Biochemist: The nanobody covers a patch of strands and adjoining loops on translation initiation factor IF-1 from Acidobacteriota. Both chains are numbered sequentially, without antibody conventions.

The target sequence, possibly a single domain, is: MMEEAAGLPGTIVELLPRRLFRVALDSRQGGSVVAHMTDSVRRNFVRLIEGDRVLVKLSLYDVTKGRIIGRITE

The starting nanobody is: QVQLVESGGALVQPGGSLRLSCAASGFKSGPKYQRWYRQAPGKEREWVAGMHLSGGVKSYEDSVKGRFTISRDDARNTVYLQMNSLKPEDTAVYYCNVLQGKDYWGQGTQVTVSS

Structure prediction before any mutation:
């Protein structure tokens, strides 16, 4: 399925090697996805830690993987 | 050894309130990412609310926002779901979840909202 929506909200639950992040999406039936920061997020010096709220776009090829496109602040 | 025990489910009238509890045991350093899900008959289980250890940040599914509050008692490794202004559509089995390496699930507690 194409995941060209505005991004799905989730919570970083684990920092992984090679600058990857495990994210629990708000709308998923349990489980998690593995995501990396987009170049735009990295260039803005965003630092992500466990507990941070993020927006994730899922991969078109593998819905267990995605891209972190921004941090959610409230 | 890992155990999640939900309690507090009951039959209530529309507009009523309930507080659910989820006691966690068997986690080496305590649970870190706790969530509530619910499943109505014939439907897929859906996420309701979540709370992570860092900063106590809480998140809610849109339909329960403003009515449900997740909270935690760190000393007891227990998470609560305060449910106010209950509606018939909140009727479901409510499950506690901890995501720590993998998903851990409780057995569920039944909430029924009916006149």
């Amino acid at each position: 399925m194409m995941e060209e929506a505005a991004g799905l909200p989730g919570t970083i639950v684990e920092l992984l090697p090679r600058r990857l992040f495990r994210v629990a999406l708000d709308s998923r039936q349990g489980g998690s996805v593995v995501a990396h920061m987009t170049d735009s997020v990295r260039r803005n010096f965003v630092r992500l830690i466990e507990g941070d709220r993020v927006l994730v776009k899922l991969s078109l090829y593998d819905v267990t993987k995605g891209r972190i496109i921004g941090r959610i602040t409230e | 050894q890992v155990q999640l025990v939900e309690s507090g489910g009951a039959l209530v009238q529309p507009g009523g309130s309930l507080r659910l509890s989820c006691a966690a045991s068997g986690f080496k350093s305590g649970p870190k990412y706790q969530r509530w899900y619910r499943q109505a008959p014939g439907k897929e289980r859906e996420w309701v609310a979540g709370m992570h250890l860092s900063g106590g940040v809480k998140s809610y599914e849109d339909s329960v926002k403003g009515r449900f509050t997740i909270s935690r008692d760190d000393a007891r490794n227990t998470v609560y779901l305060q449910m106010n202004s209950l509606k018939p559509e909140d009727t479901a089995v409510y499950y506690c979840n901890v995501l720590q390496g993998k998903d851990y699930w409780g057995q569920g507690t039944q909430v029924t909202v009916s006149s």

Structural biologist: Every structure and outcome here is computed, and none is confirmed by experiment.

Biochemist: Is the mutant with H52T and D103N a better binder than the starting design?

Structural biologist: Yes, it's predicted to be better, and becomes the running best. In CDR2, His52 lies against target Gly51, whereas the smaller Thr52 meets Glu50. In CDR3, Asp103 hydrogen-bonds to the backbone of target Gly31, while neutral Asn103 bonds to and rests against target Gly30. Framework Tyr37 also shifts from target Gly30 to Asp26. Neither edit can take sole credit.

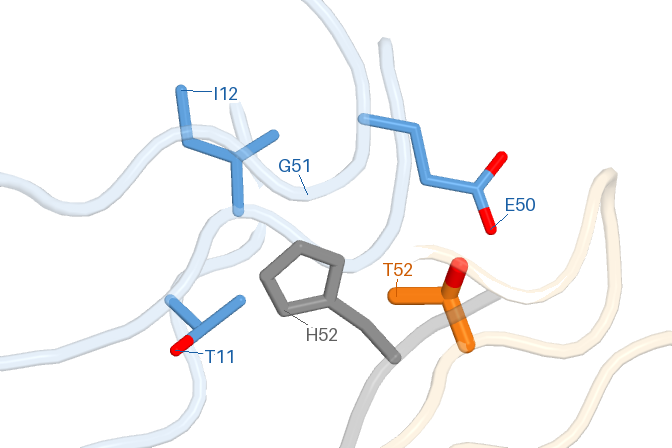
H52T beside target Thr11, Ile12, Glu50 and Gly51, with the old side chain gray, the new one orange and the target blue. The close-ups each come from a single predicted structure, whose polar contacts are dashed; a bond that most other predictions lack is treated as absent in the text.

Biochemist: How would you tag Y33L: better, worse or tie?

Structural biologist: Much worse, by prediction. Tyr33 in CDR1 hydrogen-bonds to target Thr11 and covers Thr11, Val13 and Ala24. With leucine, no reliable binding position emerges. A branched side chain probably can't cover that patch as a flat ring does.

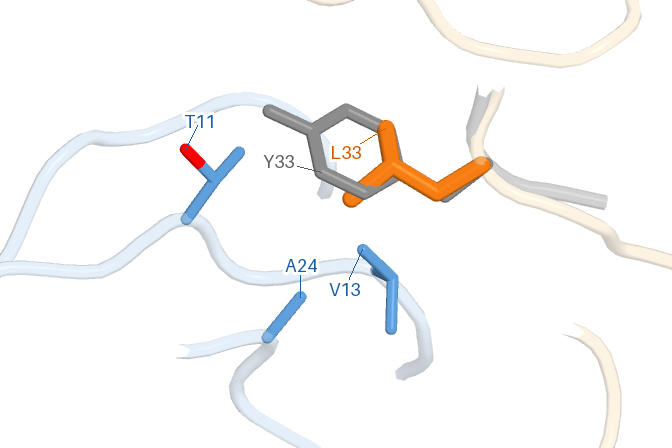
Y33L laid onto the earlier pose, by target Thr11, Val13 and Ala24.

Biochemist: Gain, loss or no change from Y33G with V57I?

Structural biologist: A large predicted loss, with no dependable pose. Glycine removes the ring altogether, while isoleucine enlarges CDR2's Val57, which touches target Gly51. I suspect the missing ring, though the edits aren't separated.

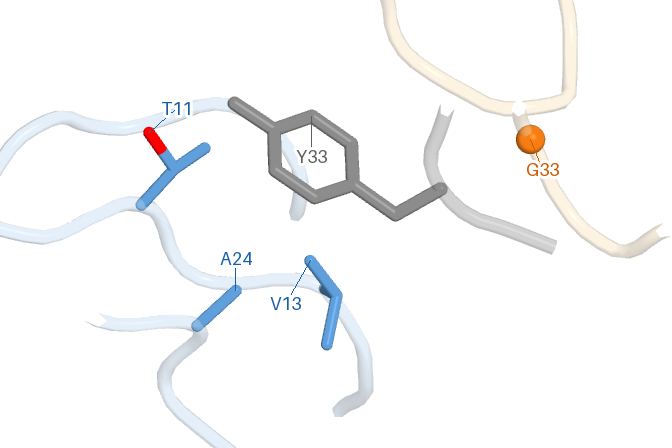
Y33G laid onto the earlier pose, by target Thr11, Val13 and Ala24.

Biochemist: T52N would impair recognition of the target. True?

Structural biologist: True, predicted recognition is badly impaired. Thr52 sits against target Glu50, and with asparagine the complex has no trustworthy arrangement. The amide may fit less well than threonine's compact branch.

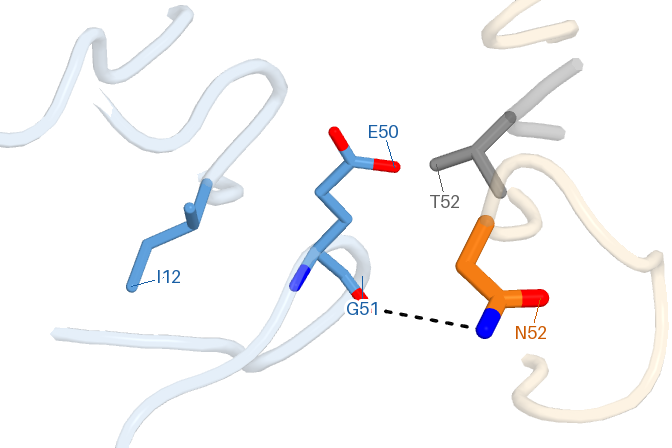
T52N near target Ile12, Glu50 and Gly51.

Biochemist: Is G55R likely to strengthen binding?

Structural biologist: Yes, the prediction favors it, and it joins the running best. Gly55 in CDR2 has no lasting contact. Arg55 lies along target Glu50 and hydrogen-bonds to it through its own backbone, while binder Ser59 picks up target Arg53. A positive charge may suit that acidic neighbor, although no salt bridge appears.

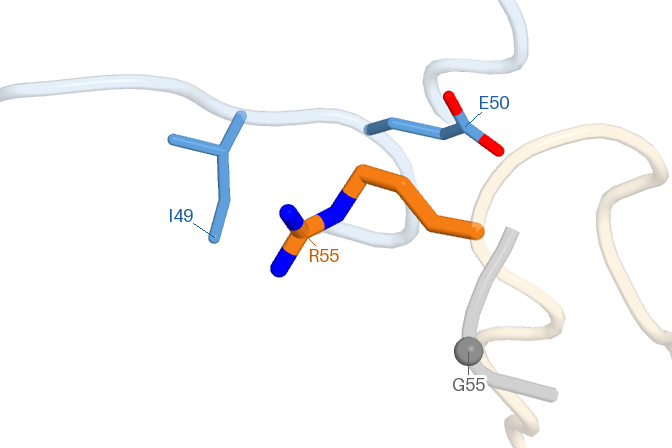
G55R beside target Ile49 and Glu50.

Biochemist: Does Y33L with T52S make a better binder than the running best?

Structural biologist: No, a far poorer one is predicted, without a credible pose. The ring over target Thr11, Val13 and Ala24 goes, as does Thr52, which now hydrogen-bonds to target Glu50. Y33L is already damaging alone, so this says little about serine.

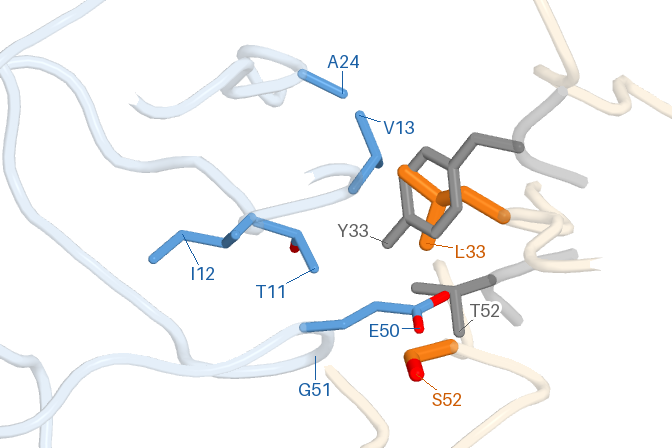
Y33L and T52S with target Thr11, Ile12, Val13, Ala24, Glu50 and Gly51.

Biochemist: Better, worse or tie for G30S in the binder's CDR1?

Structural biologist: Better, as modelled, so it's carried forward. Neither glycine nor serine holds a steady contact there. Elsewhere, binder Tyr37 gains target Arg28 and binder Leu99 gains target Ser32, though binder Asp62 nears the like-charged target Glu74. Serine might restrain the loop, but its own contacts offer no explanation.

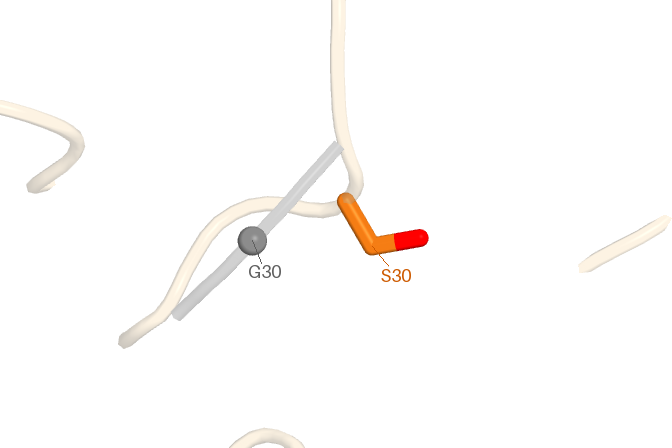
G30S, with the old binder laid onto the new pose and no target residue close enough to draw.

Biochemist: Is T52S alone a gain, a loss or no change?

Structural biologist: A large computed loss. Thr52 both bonds to and nestles against target Glu50, whereas serine only grazes Glu50 and Gly51. Binder Ser54 loses its bond to Glu50 too, and framework contacts with target Arg28 lapse. Both side chains carry a hydroxyl, so threonine's methyl probably helps position it.

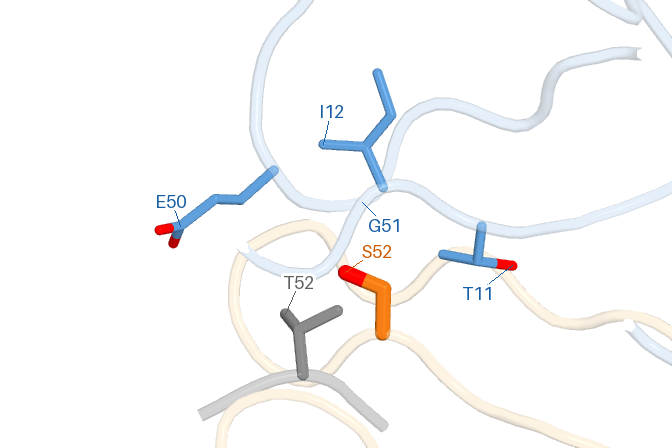
T52S near target Thr11, Ile12, Glu50 and Gly51.

Biochemist: Suppose I say N103Y impairs recognition. Is that true?

Structural biologist: True, and severely so in the prediction. Asn103 hydrogen-bonds to the backbone of target Gln29 and Gly30. Tyrosine leans on target Gly30 and Gly31 without those bonds, while binder Arg35 and Tyr37 lose bonds to the same loop. The ring may crowd its neighbors.

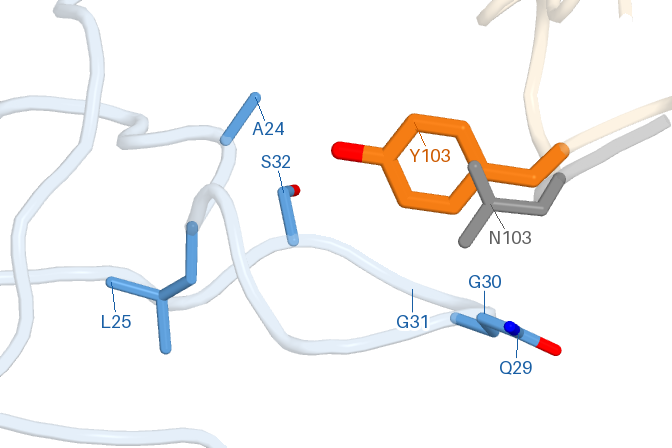
N103Y with target Ala24, Leu25, Gln29, Gly30, Gly31 and Ser32.

Biochemist: Are Y33F and N103T together likely to strengthen binding?

Structural biologist: No, they're predicted to be about neutral, so the running best stands. Phe33 still covers target Thr11, Val13 and Ala24 without the hydrogen bond. Thr103 still touches target Gly30 without the backbone bonds. Unless the edits offset each other, the ring at 33 and modest size at 103 seem to matter more than those bonds.

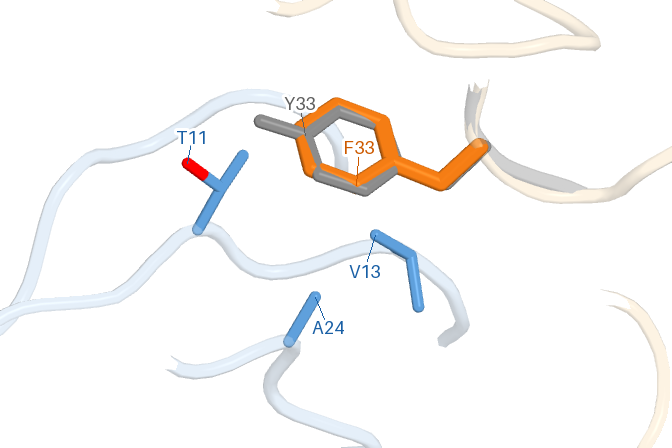
Y33F by target Thr11, Val13 and Ala24.

Biochemist: Does Y33N with R35G bind better than the running best?

Structural biologist: No, it's expected to bind far more poorly, and finds no convincing pose. Besides the ring at 33, it gives up CDR1's Arg35, which hydrogen-bonds to the backbone of target Leu25 and Gly30. Either loss could be responsible.

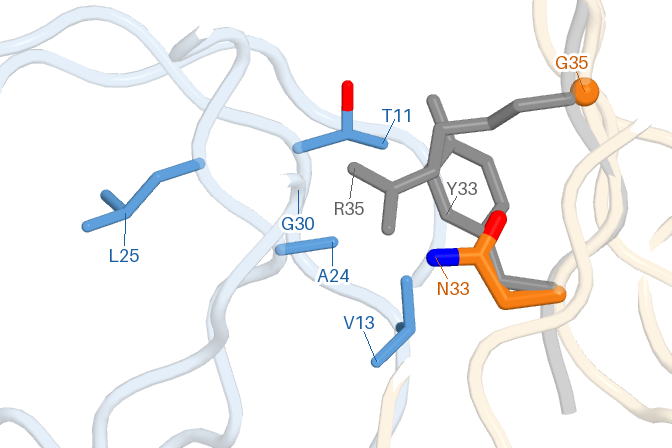
Y33N and R35G laid onto the earlier pose, with target Thr11, Val13, Ala24, Leu25 and Gly30.

Biochemist: Which tag fits K32R with L53V: better, worse or tie?

Structural biologist: A predicted tie, so neither is kept. In CDR1, arginine preserves Lys32's salt bridge with target Glu14. In CDR2, leucine and valine alike only brush target Glu50.

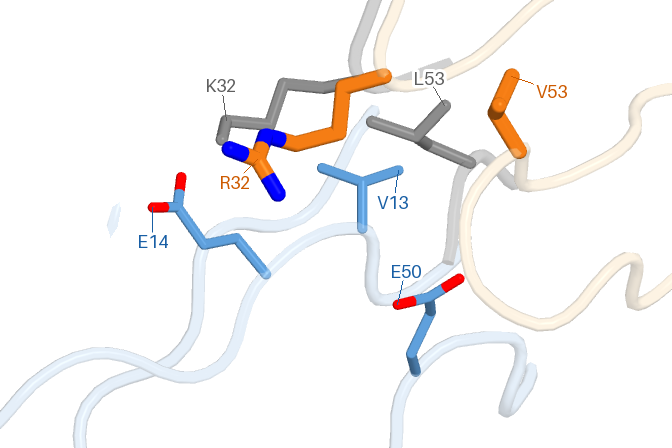
K32R and L53V with target Val13, Glu14 and Glu50.

Biochemist: What about R35K: gain, loss or no change?

Structural biologist: A large loss in the prediction. Lysine keeps the bond to target Gly30's backbone, but loses the bond to Leu25 and the snug contact with Gly30. Charge alone seems insufficient, and arginine's broad guanidinium probably spans backbone oxygens that lysine can't.

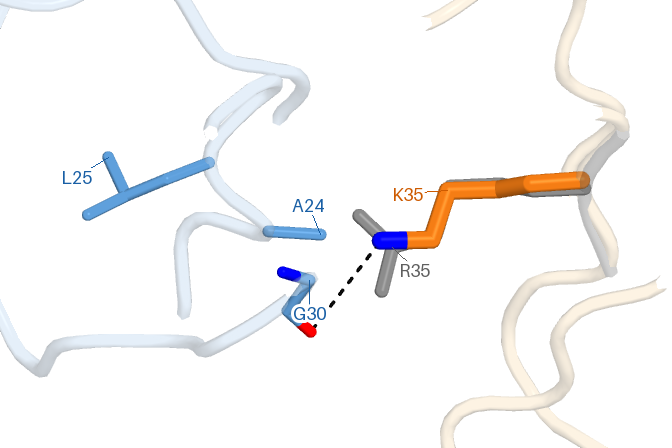
R35K near target Ala24, Leu25 and Gly30.

Biochemist: L99Q with N103Y would impair recognition. True?

Structural biologist: True, the modelled impairment is large. Leu99 in CDR3 rests on target Ala24 and Ser32, and glutamine trades that for a hydrogen bond to Ser32. Tyr103 gives up asparagine's bonds for one to Ser32's backbone, and framework contacts with target Asp26 and Arg28 are lost. N103Y is harmful alone, so glutamine's share is unclear.

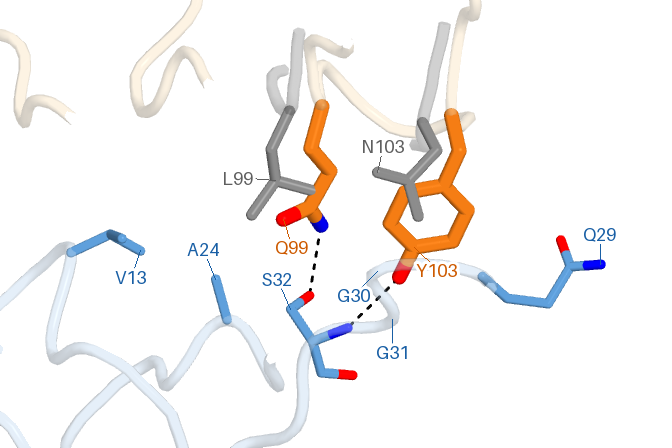
N103Y and L99Q with target Val13, Ala24, Gln29, Gly30, Gly31 and Ser32.

Biochemist: Is L53Y with N103H likely to strengthen binding?

Structural biologist: No, it's predicted to weaken it. Tyr53, like leucine, scarcely reaches target Glu50. His103 keeps the bond to target Gly30, loses the one to Gln29 and leans on Gly31. Binder Arg35 and Tyr37 lose the same bonds as with N103Y, which suggests crowding by a ring, though L53Y may contribute.

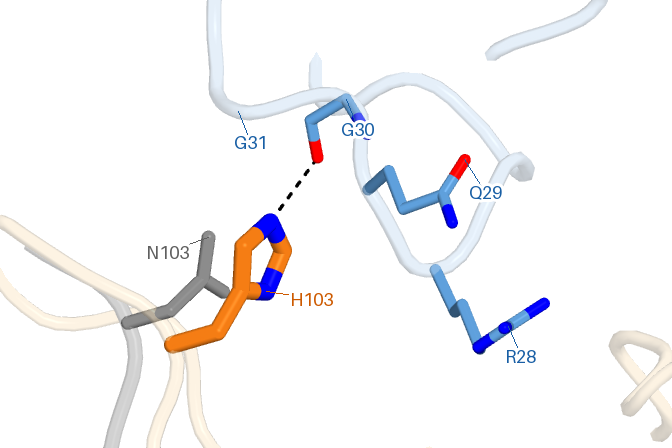
N103H beside target Arg28, Gln29, Gly30 and Gly31.

Biochemist: Is the R35V mutant a better binder than the running best?

Structural biologist: No, it's predicted to be poorer. Short, nonpolar valine can't replace arginine's bonds to target Leu25 and Gly30, and binder Arg45 loses its bond to target Arg28. The contacts don't explain why this costs less than lysine.

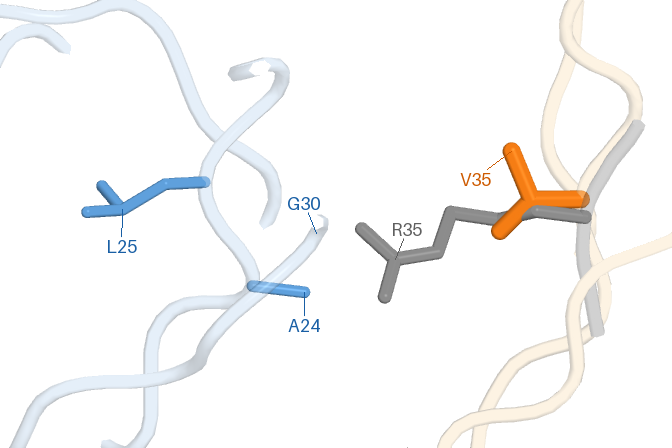
R35V near target Ala24, Leu25 and Gly30.

Biochemist: And T52N with L53S: better, worse or tie?

Structural biologist: Much worse, as computed, with no reliable pose. Thr52's hold on target Glu50 is gone, while Leu53 has little contact to lose. T52N does similar damage alone, so it's the likelier cause.

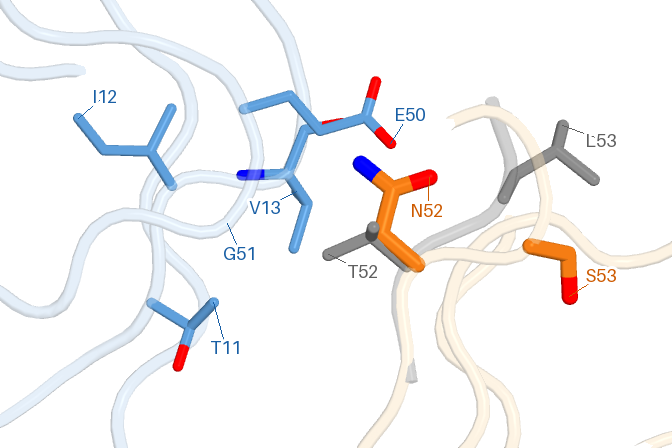
T52N and L53S laid onto the earlier pose, with target Thr11, Ile12, Val13, Glu50 and Gly51.

Biochemist: Which design comes out best overall?

Structural biologist: The one carrying G30S, H52T, G55R and D103N. It's predicted to be far better than the start, with moderate confidence in its interface.

Its sequence is: QVQLVESGGALVQPGGSLRLSCAASGFKSSPKYQRWYRQAPGKEREWVAGMTLSRGVKSYEDSVKGRFTISRDDARNTVYLQMNSLKPEDTAVYYCNVLQGKNYWGQGTQVTVSS

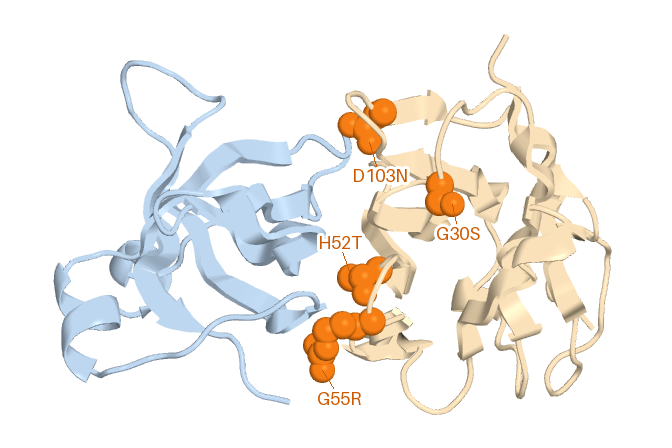
The final complex, with the target pale blue, the binder pale orange and the changed side chains as orange spheres.

Biochemist: So what does this target want from a binder?

Structural biologist: The predictions favor an aromatic ring at binder position 33, over target Thr11, Val13 and Ala24. They favor Arg35 reaching the backbone of target Leu25 and Gly30, with a compact polar residue such as asparagine at 103 beside that loop. Around target Glu50 they favor Thr52 and Arg55, and away from the interface, serine at binder position 30.

The modelled interface also has framework Tyr37, Glu44, Arg45 and Trp47 along target Asp26 to Arg28, though none is varied. Either lysine or arginine at binder position 32 appears to suit target Glu14. On these predictions, avoid losing the ring at 33, adding one at 103, or replacing Arg35 or Thr52, even with their close relatives lysine and serine.